# Fitting a minibinder to a fungal FHA domain

A tyrosine in one of the target's loops offers a binder two kinds of grip: an aromatic ring to lean on and a stretch of backbone to pair with. It belongs to an FHA domain-containing protein from Basidiomycota, and the sequence here may be just one domain of that protein.

The target: MNHQTLVNRVKIGDCTFSKGKSNWMYYIIHVHRQSAYLFGRDRLVVDIPIDHPSSSKQHAVLQFRLVQTRNEFGDTKSLVKPFIIDLESANATLVNGEKIPQARYFGLGSGDVIEFGRSTREYVLSPET

The starting binder, 63 residues long: PLDASHPRVVVLTPEQQGYFREIISLLKQINALKDGDPADDKRALELRAEVFATLDKKAAIPN

Co-folded model of the target and the binder:
């Protein structure tokens, strides 16, 4: 087994390191200061660099939006939900190994794995709690 | 590949689609600038700020 598998994972969001339960040593991107994060090769303008030649200069945006939902009793609840939108990239954005439609927000859930182009780096979503 | 009818795909209004096209136009302007030129680097960051303003104000996410 090669070491690239262990270092090719990036956790998006806040996380708690839990000693003794798993090998949770990975890079963490903290996503609490901005509502949107730009991914791509162009380090001048992106928030999160993708250093793989198959990625676009501006590849995709991770955006956190407040969404209002209504329960069965008519109560309105607000929660922050993450969405990914591919910016018409040359080699696509993948969620859980599947290419997502470009130019459309795609809803994300906890544990979803995001990949950009042909890069082997996996970005694992952990929206807290 | 997932298609546009997938339950997690957000259906955008024509207005929201227009905001996305504006974002793409801004990104093309950034890509036309000369890397490493100080005036162009400053302009690229100004254009980035417009992209994010558009994302926050005009590309609303439906409930």
């Amino acid at each position: 087994m090669n070491h690239q598998t262990l270092v090719n994972r990036v956790k998006i969001g806040d996380c708690t390191f839990s000693k003794g339960k798993s090998n949770w040593m990975y890079y963490i991107i903290h996503v609490h200061r901005q509502s949107a994060y730009l991914f791509g090769r162009d380090r001048l303008v992106v928030d999160i660099p993708i250093d793989h030649p198959s990625s676009s200069k501006q590849h995709a945006v991770l955006q956190f939006r407040l969404v209002q939902t209504r329960n069965e009793f008519g109560d309105t609840k607000s929660l922050v939900k993450p969405f990914i939108i591919d910016l018409e990239s040359a080699n696509a954005t993948l969620v859980n190994g599947e290419k997502i439609p470009q130019a459309r927000y795609f809803g994300l859930g906890s544990g979803d794995v995001i990949e950009f182009g042909r890069s082997t780096r996996e970005y694992v979503l952990s929206p807290e709690t | 590949p997932l298609d546009a009818s997938h339950p997690r795909v957000v259906v955008l209004t024509p207005e929201q689609q227009g905001y996305f096209r504006e974002i793409i136009s801004l990104l093309k302007q950034i890509n036309a600038l000369k890397d490493g030129d100080p005036a162009d680097d400053k302009r690229a960051l100004e254009l980035r700020a417009e992209v994010f303003a558009t994302l926050d104000k005009k590309a609303a996410i439906p409930n």

That tyrosine is the target's Tyr105. The binder's N-terminal loop runs alongside it, two helices cover the neighbouring surface, and a short tail follows. Each variant carries one mutation and is compared with the working design, the best so far. All structures and binding effects here come from computation, not experiment.

## Along the two helices

R48H changes an arginine in the binder's second helix that forms a salt bridge with the target's Asp47, packs against Val45 and hydrogen bonds to its backbone. The result is a large predicted loss. Histidine keeps the Val45 contacts but not the salt bridge, probably because it is shorter and mostly uncharged.

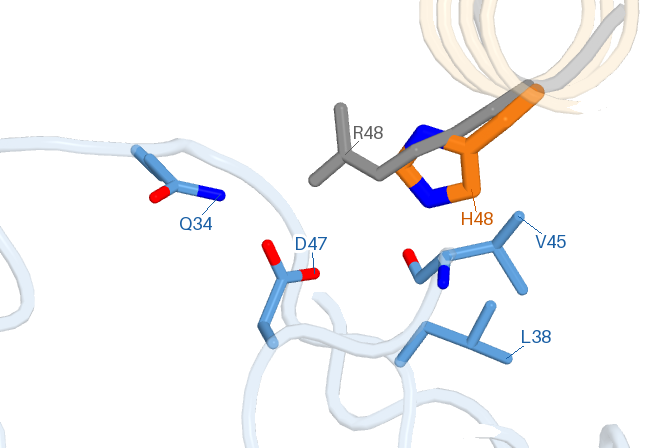
R48H, with the old side chain in gray, the new one in orange, and target residues including Val45 and Asp47 in blue. Here and below, any dashes link polar atoms that lie close in one sampled model; the discussion ignores those that don't recur across predictions.

In the first helix, I24K replaces an isoleucine resting on the target's Leu87 and Glu88. This brings a predicted gain and becomes the working design. Lysine still packs on Glu88, but also forms a salt bridge with it and hydrogen bonds to the Leu87 backbone. Its charged tip seems to use polar partners that isoleucine could only lie against.

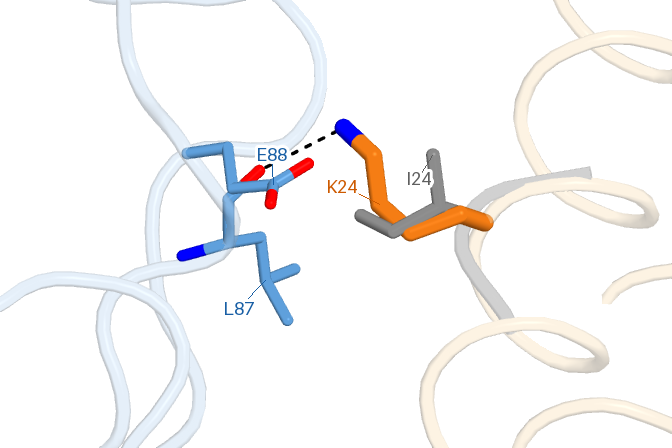
I24K beside the target's Leu87 and Glu88.

The binder's Leu55 packs on the target's Val61 and Gln63, and its backbone hydrogen bonds to Gln63. Shortening it with L55V causes a large predicted loss. Only the packing on Gln63 survives, suggesting that valine cannot reach the hydrophobic Val61. Valine is also less comfortable in a helix.

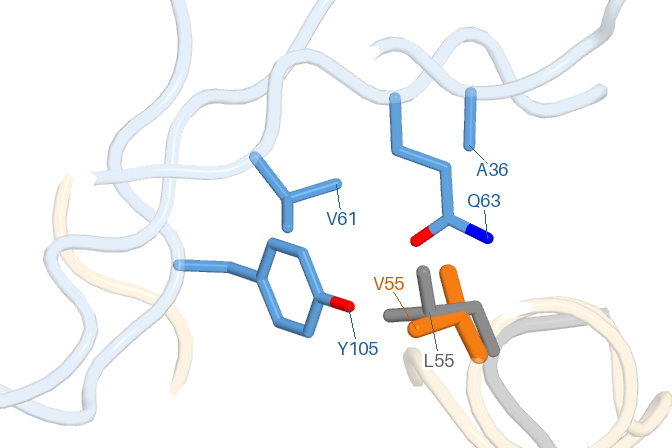
L55V with the target's Ala36, Val61, Gln63 and Tyr105.

F52M swaps out a binder ring that covers the target's Ala36 and Leu38. Predicted binding is essentially unchanged, and the working design keeps phenylalanine. Methionine holds on to Ala36 alone, so a flexible hydrophobic chain appears to be enough here.

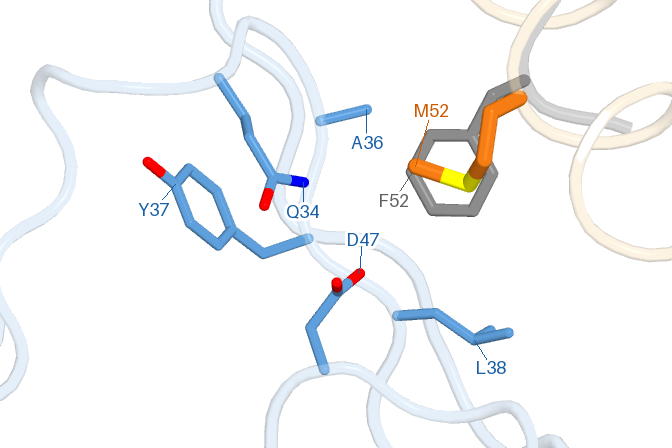
F52M near the target's Ala36, Tyr37 and Leu38.

R48Q returns to the binder arginine that engages the target's Val45 and Asp47. A large predicted loss follows. Glutamine only grazes Leu38, Val45 and Asp47, and across the interface the binder's Lys24 loses its hydrogen bond to Leu87. Both replacements for Arg48 give up the salt bridge, which points to a need for a long, positive side chain.

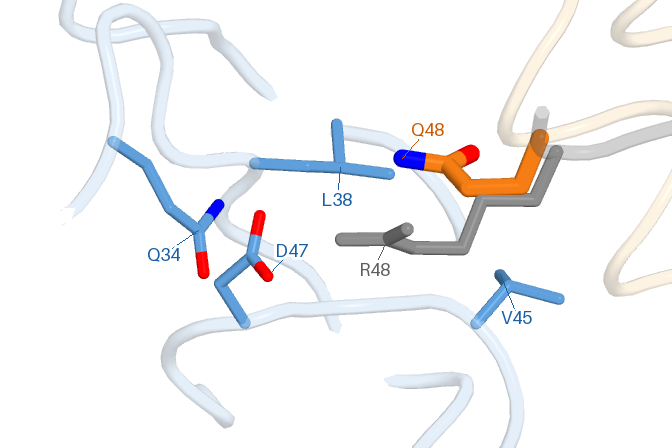
R48Q among the target's Leu38, Val45 and Asp47.

## Around the target's Arg65 and Gln58

Late in the second helix, the binder's Lys58 hydrogen bonds through its backbone to the target's Arg65. K58H makes no real predicted difference and is not kept. Histidine hydrogen bonds to Arg65 and packs on Tyr105, while the binder's Leu55 slips off Gln63. The changes may simply offset one another.

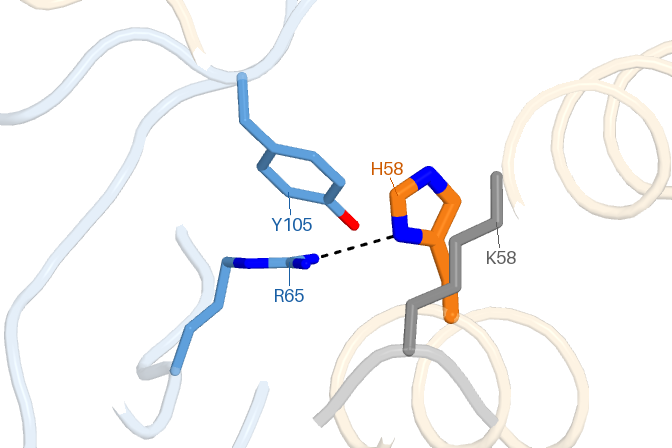
K58H with the target's Arg65 and Tyr105.

I30N puts a polar amide where the binder's first helix packs an isoleucine against the target's Val45. The predicted loss is large. Asparagine leaves Val45 and hydrogen bonds to the target's Gln58, while the binder's Asn31 loses its own bond to that residue. The likely cost is a hydrophobic contact surrendered merely to exchange one hydrogen bond for another.

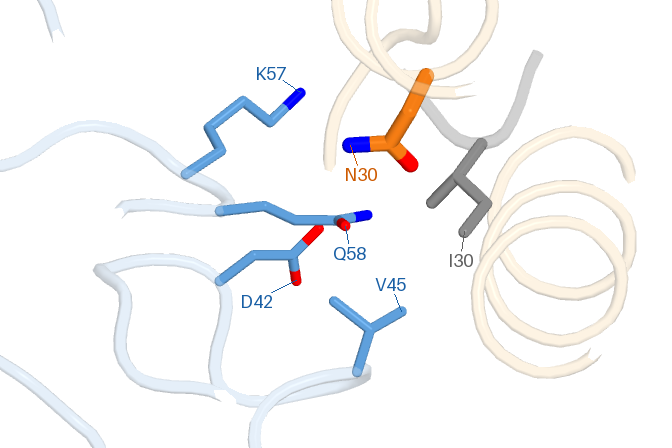
I30N near the target's Val45, Lys57 and Gln58.

In the binder's tail, Ile61 lies against the target's Arg65 and Phe83. With I61Y, the prediction stays about level, so isoleucine remains. Tyrosine preserves that packing and adds a hydrogen bond to Arg65. There is evidently room for a ring, but no clear reward.

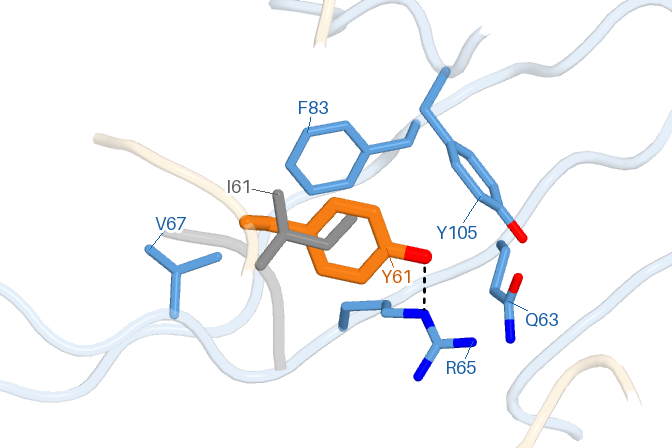
I61Y by the target's Arg65, Phe83 and Tyr105.

L27M alters a first-helix leucine that, in the working design, touches only the target's Gln58. It yields a predicted gain and joins Lys24 in the new working design. Methionine packs on both Gln58 and Leu87, plausibly because its longer, unbranched chain can span them. Farther away, the binder's Lys58 picks up a hydrogen bond to Tyr105 and its Asn63 one to Arg65, which may also contribute.

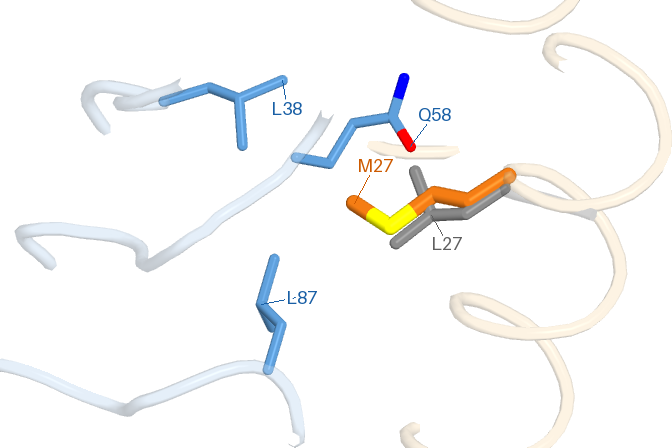
L27M with the target's Leu38, Gln58 and Leu87.

## The terminal loops and the Leu87 patch

The binder's Arg8 packs on the target's Phe106 and Gly107, hydrogen bonds to the Gly107 backbone and forms a salt bridge with Asp112. R8D reverses its charge, yet predicted binding holds steady, and the mutation is not adopted. Aspartate retains the packing and the backbone-to-backbone bond with Gly107. The salt bridge is gone, so it appears dispensable.

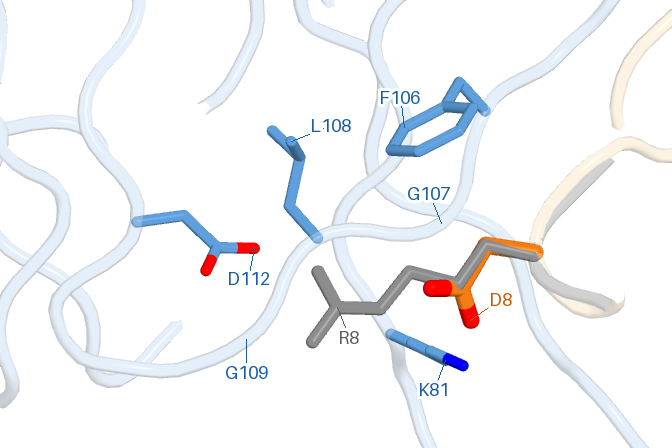
R8D near the target's Phe106, Gly107 and Asp112.

F20L trims a first-helix phenylalanine that sits among the target's Ile85, Leu87, Glu88 and Ala103. This comes out as a predicted loss. Leucine reaches only Ile85, and the binder's Lys24 no longer bonds to the Leu87 backbone. The broad ring probably fills this patch in a way a smaller hydrophobic group cannot.

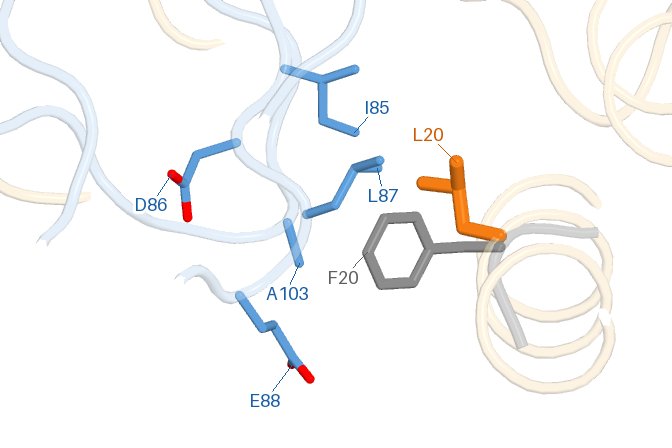
F20L amid the target's Ile85, Leu87, Glu88 and Ala103.

K24I restores the binder's original isoleucine, removing the lysine that pairs with the target's Glu88 and the Leu87 backbone. The reversal registers a predicted loss. Isoleucine just packs on Leu87, which supports the idea that lysine's polar contacts matter, with or without Met27 nearby.

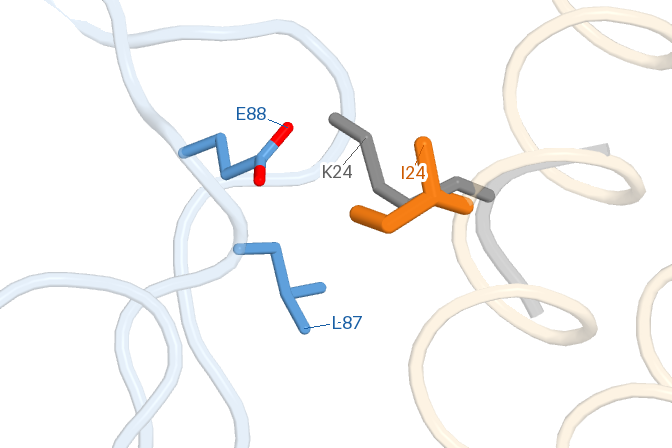
K24I against the target's Leu87 and Glu88.

Near the binder's N-terminus, Leu2 touches the target's Glu98 and Phe106 and pairs with the Lys99 backbone. L2E has little predicted effect and is set aside. Glutamate finds no lasting partner, while the binder's Leu12 gains packing on the target's Ile85 and Ala103. Either that compensates, or the tip of the chain contributes little.

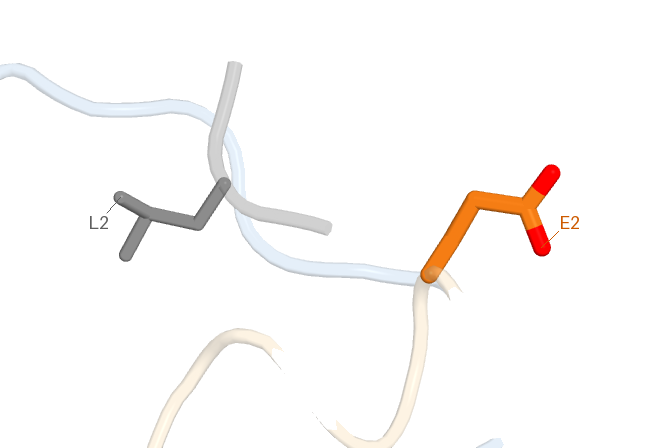
L2E, with the old binder laid onto the new pose and no target residue close enough to draw.

I61R changes the binder's tail at a residue whose contact is now a backbone hydrogen bond to the target's Arg65. Here there is a predicted loss. The new arginine makes no stable contact with the target. Repulsion from Arg65 is a plausible cause, and would fit the tolerance for neutral tyrosine.

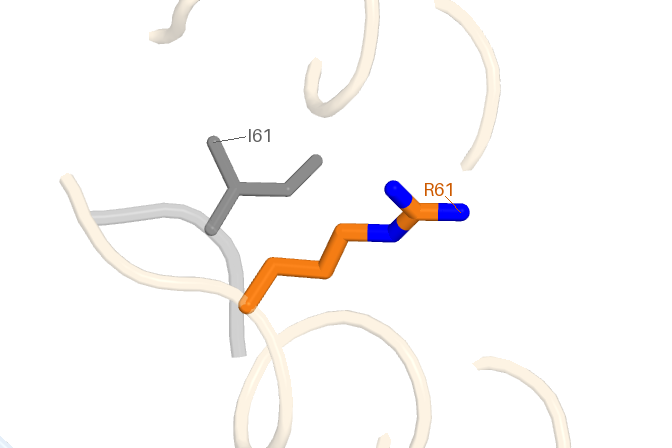
I61R, with no target residue near enough to be shown.

## The helix faces and the Gly107 loop

L45F enlarges a second-helix leucine that packs against the target's Leu44. The variant suffers a large predicted loss. Phenylalanine hardly meets Leu44, and the binder's hydrogen bonds from Asp56 to Ser35 and from Lys58 to Tyr105 disappear. The bulky ring may shift how the whole helix sits.

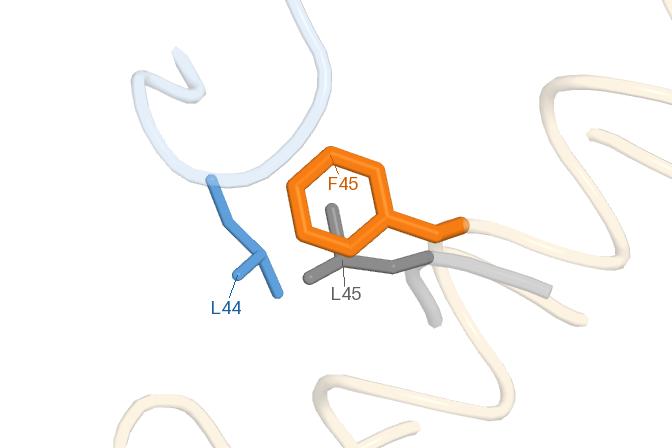
L45F next to the target's Leu44.

The binder's Met27 bridges the target's Gln58 and Leu87. Making it short and polar with M27N leads to a predicted loss. Asparagine touches only Gln58, as leucine did just before methionine replaced it, so reaching Leu87 looks like the useful feature.

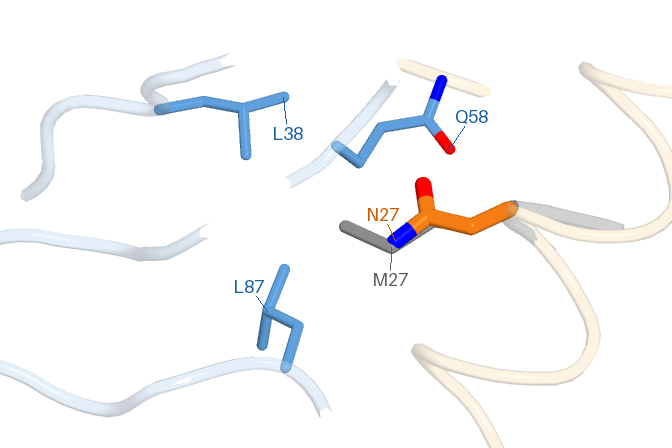
M27N near the target's Leu38, Gln58 and Leu87.

L55Q places an amide where the binder's leucine packs on the target's Val61. The outcome is a large predicted loss. No reliable pose emerges, so the new contacts are unknown. Taken with the valine variant, this suggests the position needs both reach and hydrophobic character.

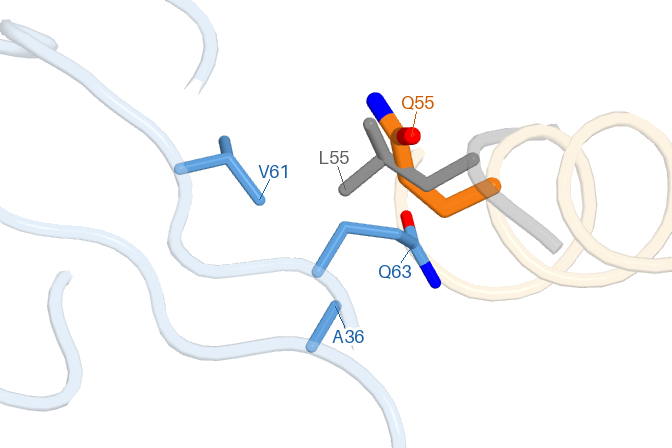
L55Q laid onto the earlier design's pose, with the target's Ala36, Val61 and Gln63.

N31Y replaces the binder asparagine that hydrogen bonds to the target's Gln58. It too produces a large predicted loss. Tyrosine packs on the target's Lys57 instead, and the binder's Asp35 ends up close to the like-charged Asp42 of the target. A compact polar group seems better suited to this spot.

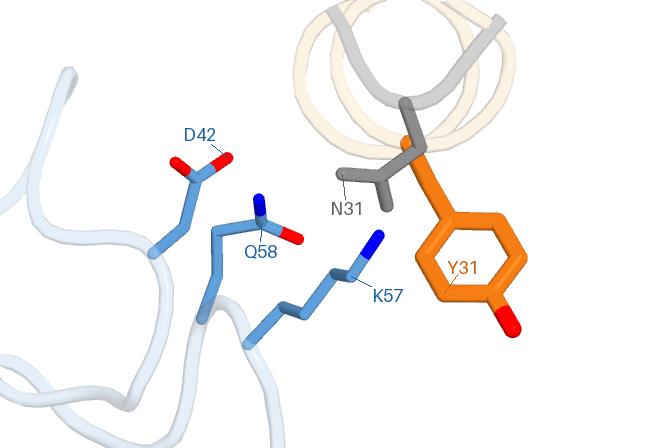
N31Y with the target's Asp42, Lys57 and Gln58.

R8M tries a neutral chain in place of the binder arginine that contacts the target's Phe106, Gly107 and Asp112. It gives a predicted loss. Methionine keeps the packing and backbone pairing but drops the salt bridge, just as the tolerated aspartate did. The binder's Lys58 also lets go of Tyr105, but the local contacts do not explain the difference.

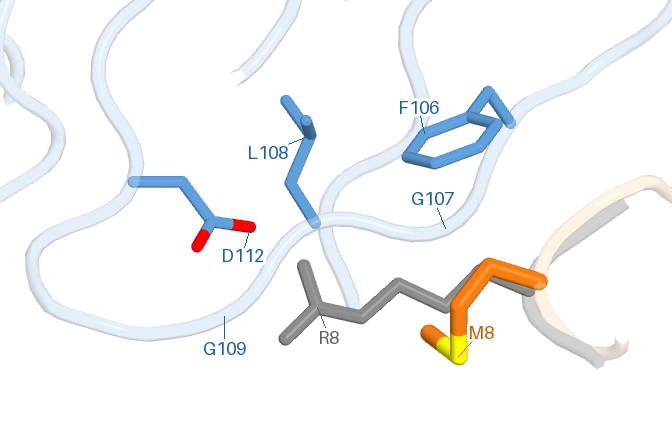
R8M beside the target's Phe106, Gly107 and Asp112.

## The interface as a whole

The best design carries I24K and L27M. Together they give a large predicted gain over the start, with a confidently modelled interface.

Its sequence: PLDASHPRVVVLTPEQQGYFREIKSLMKQINALKDGDPADDKRALELRAEVFATLDKKAAIPN

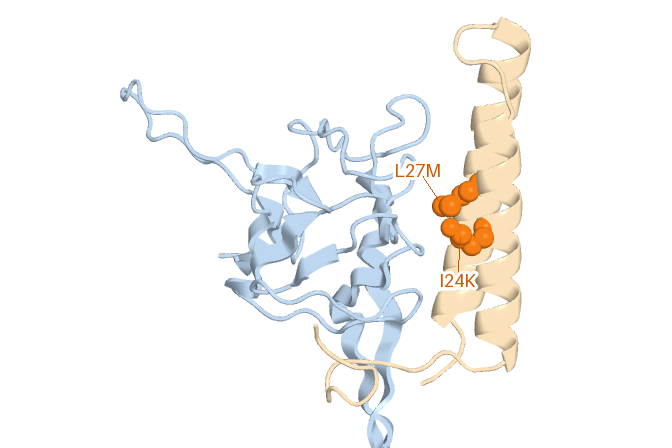
The final complex, with the target in pale blue, the binder in pale orange and the side chains that differ from the start as orange spheres.

On the binder's first helix, the predictions favor a broad ring at position 20 for the target's Ile85 and Ala103 patch, lysine at 24 for Glu88 and the Leu87 backbone, and methionine at 27 to span Gln58 and Leu87. Position 30 does better hydrophobic, against Val45, and position 31 small and polar, facing Gln58.

On the second helix, they favor arginine at 48 for the target's Asp47, and leucines at 45 and 55 for Leu44 and Val61. Binder positions 2, 52 and 58 look more forgiving. The N-terminal loop pairs with the target's Tyr105 and Gly107 backbone, and position 8 accepts arginine or aspartate more readily than methionine.

The changes to avoid, by these predictions, are removing the charge at binder position 24 or 48, shrinking 20 or 55, putting amides at 27, 30 or 55, forcing rings into 31 or 45, and placing arginine at 61 near the target's Arg65.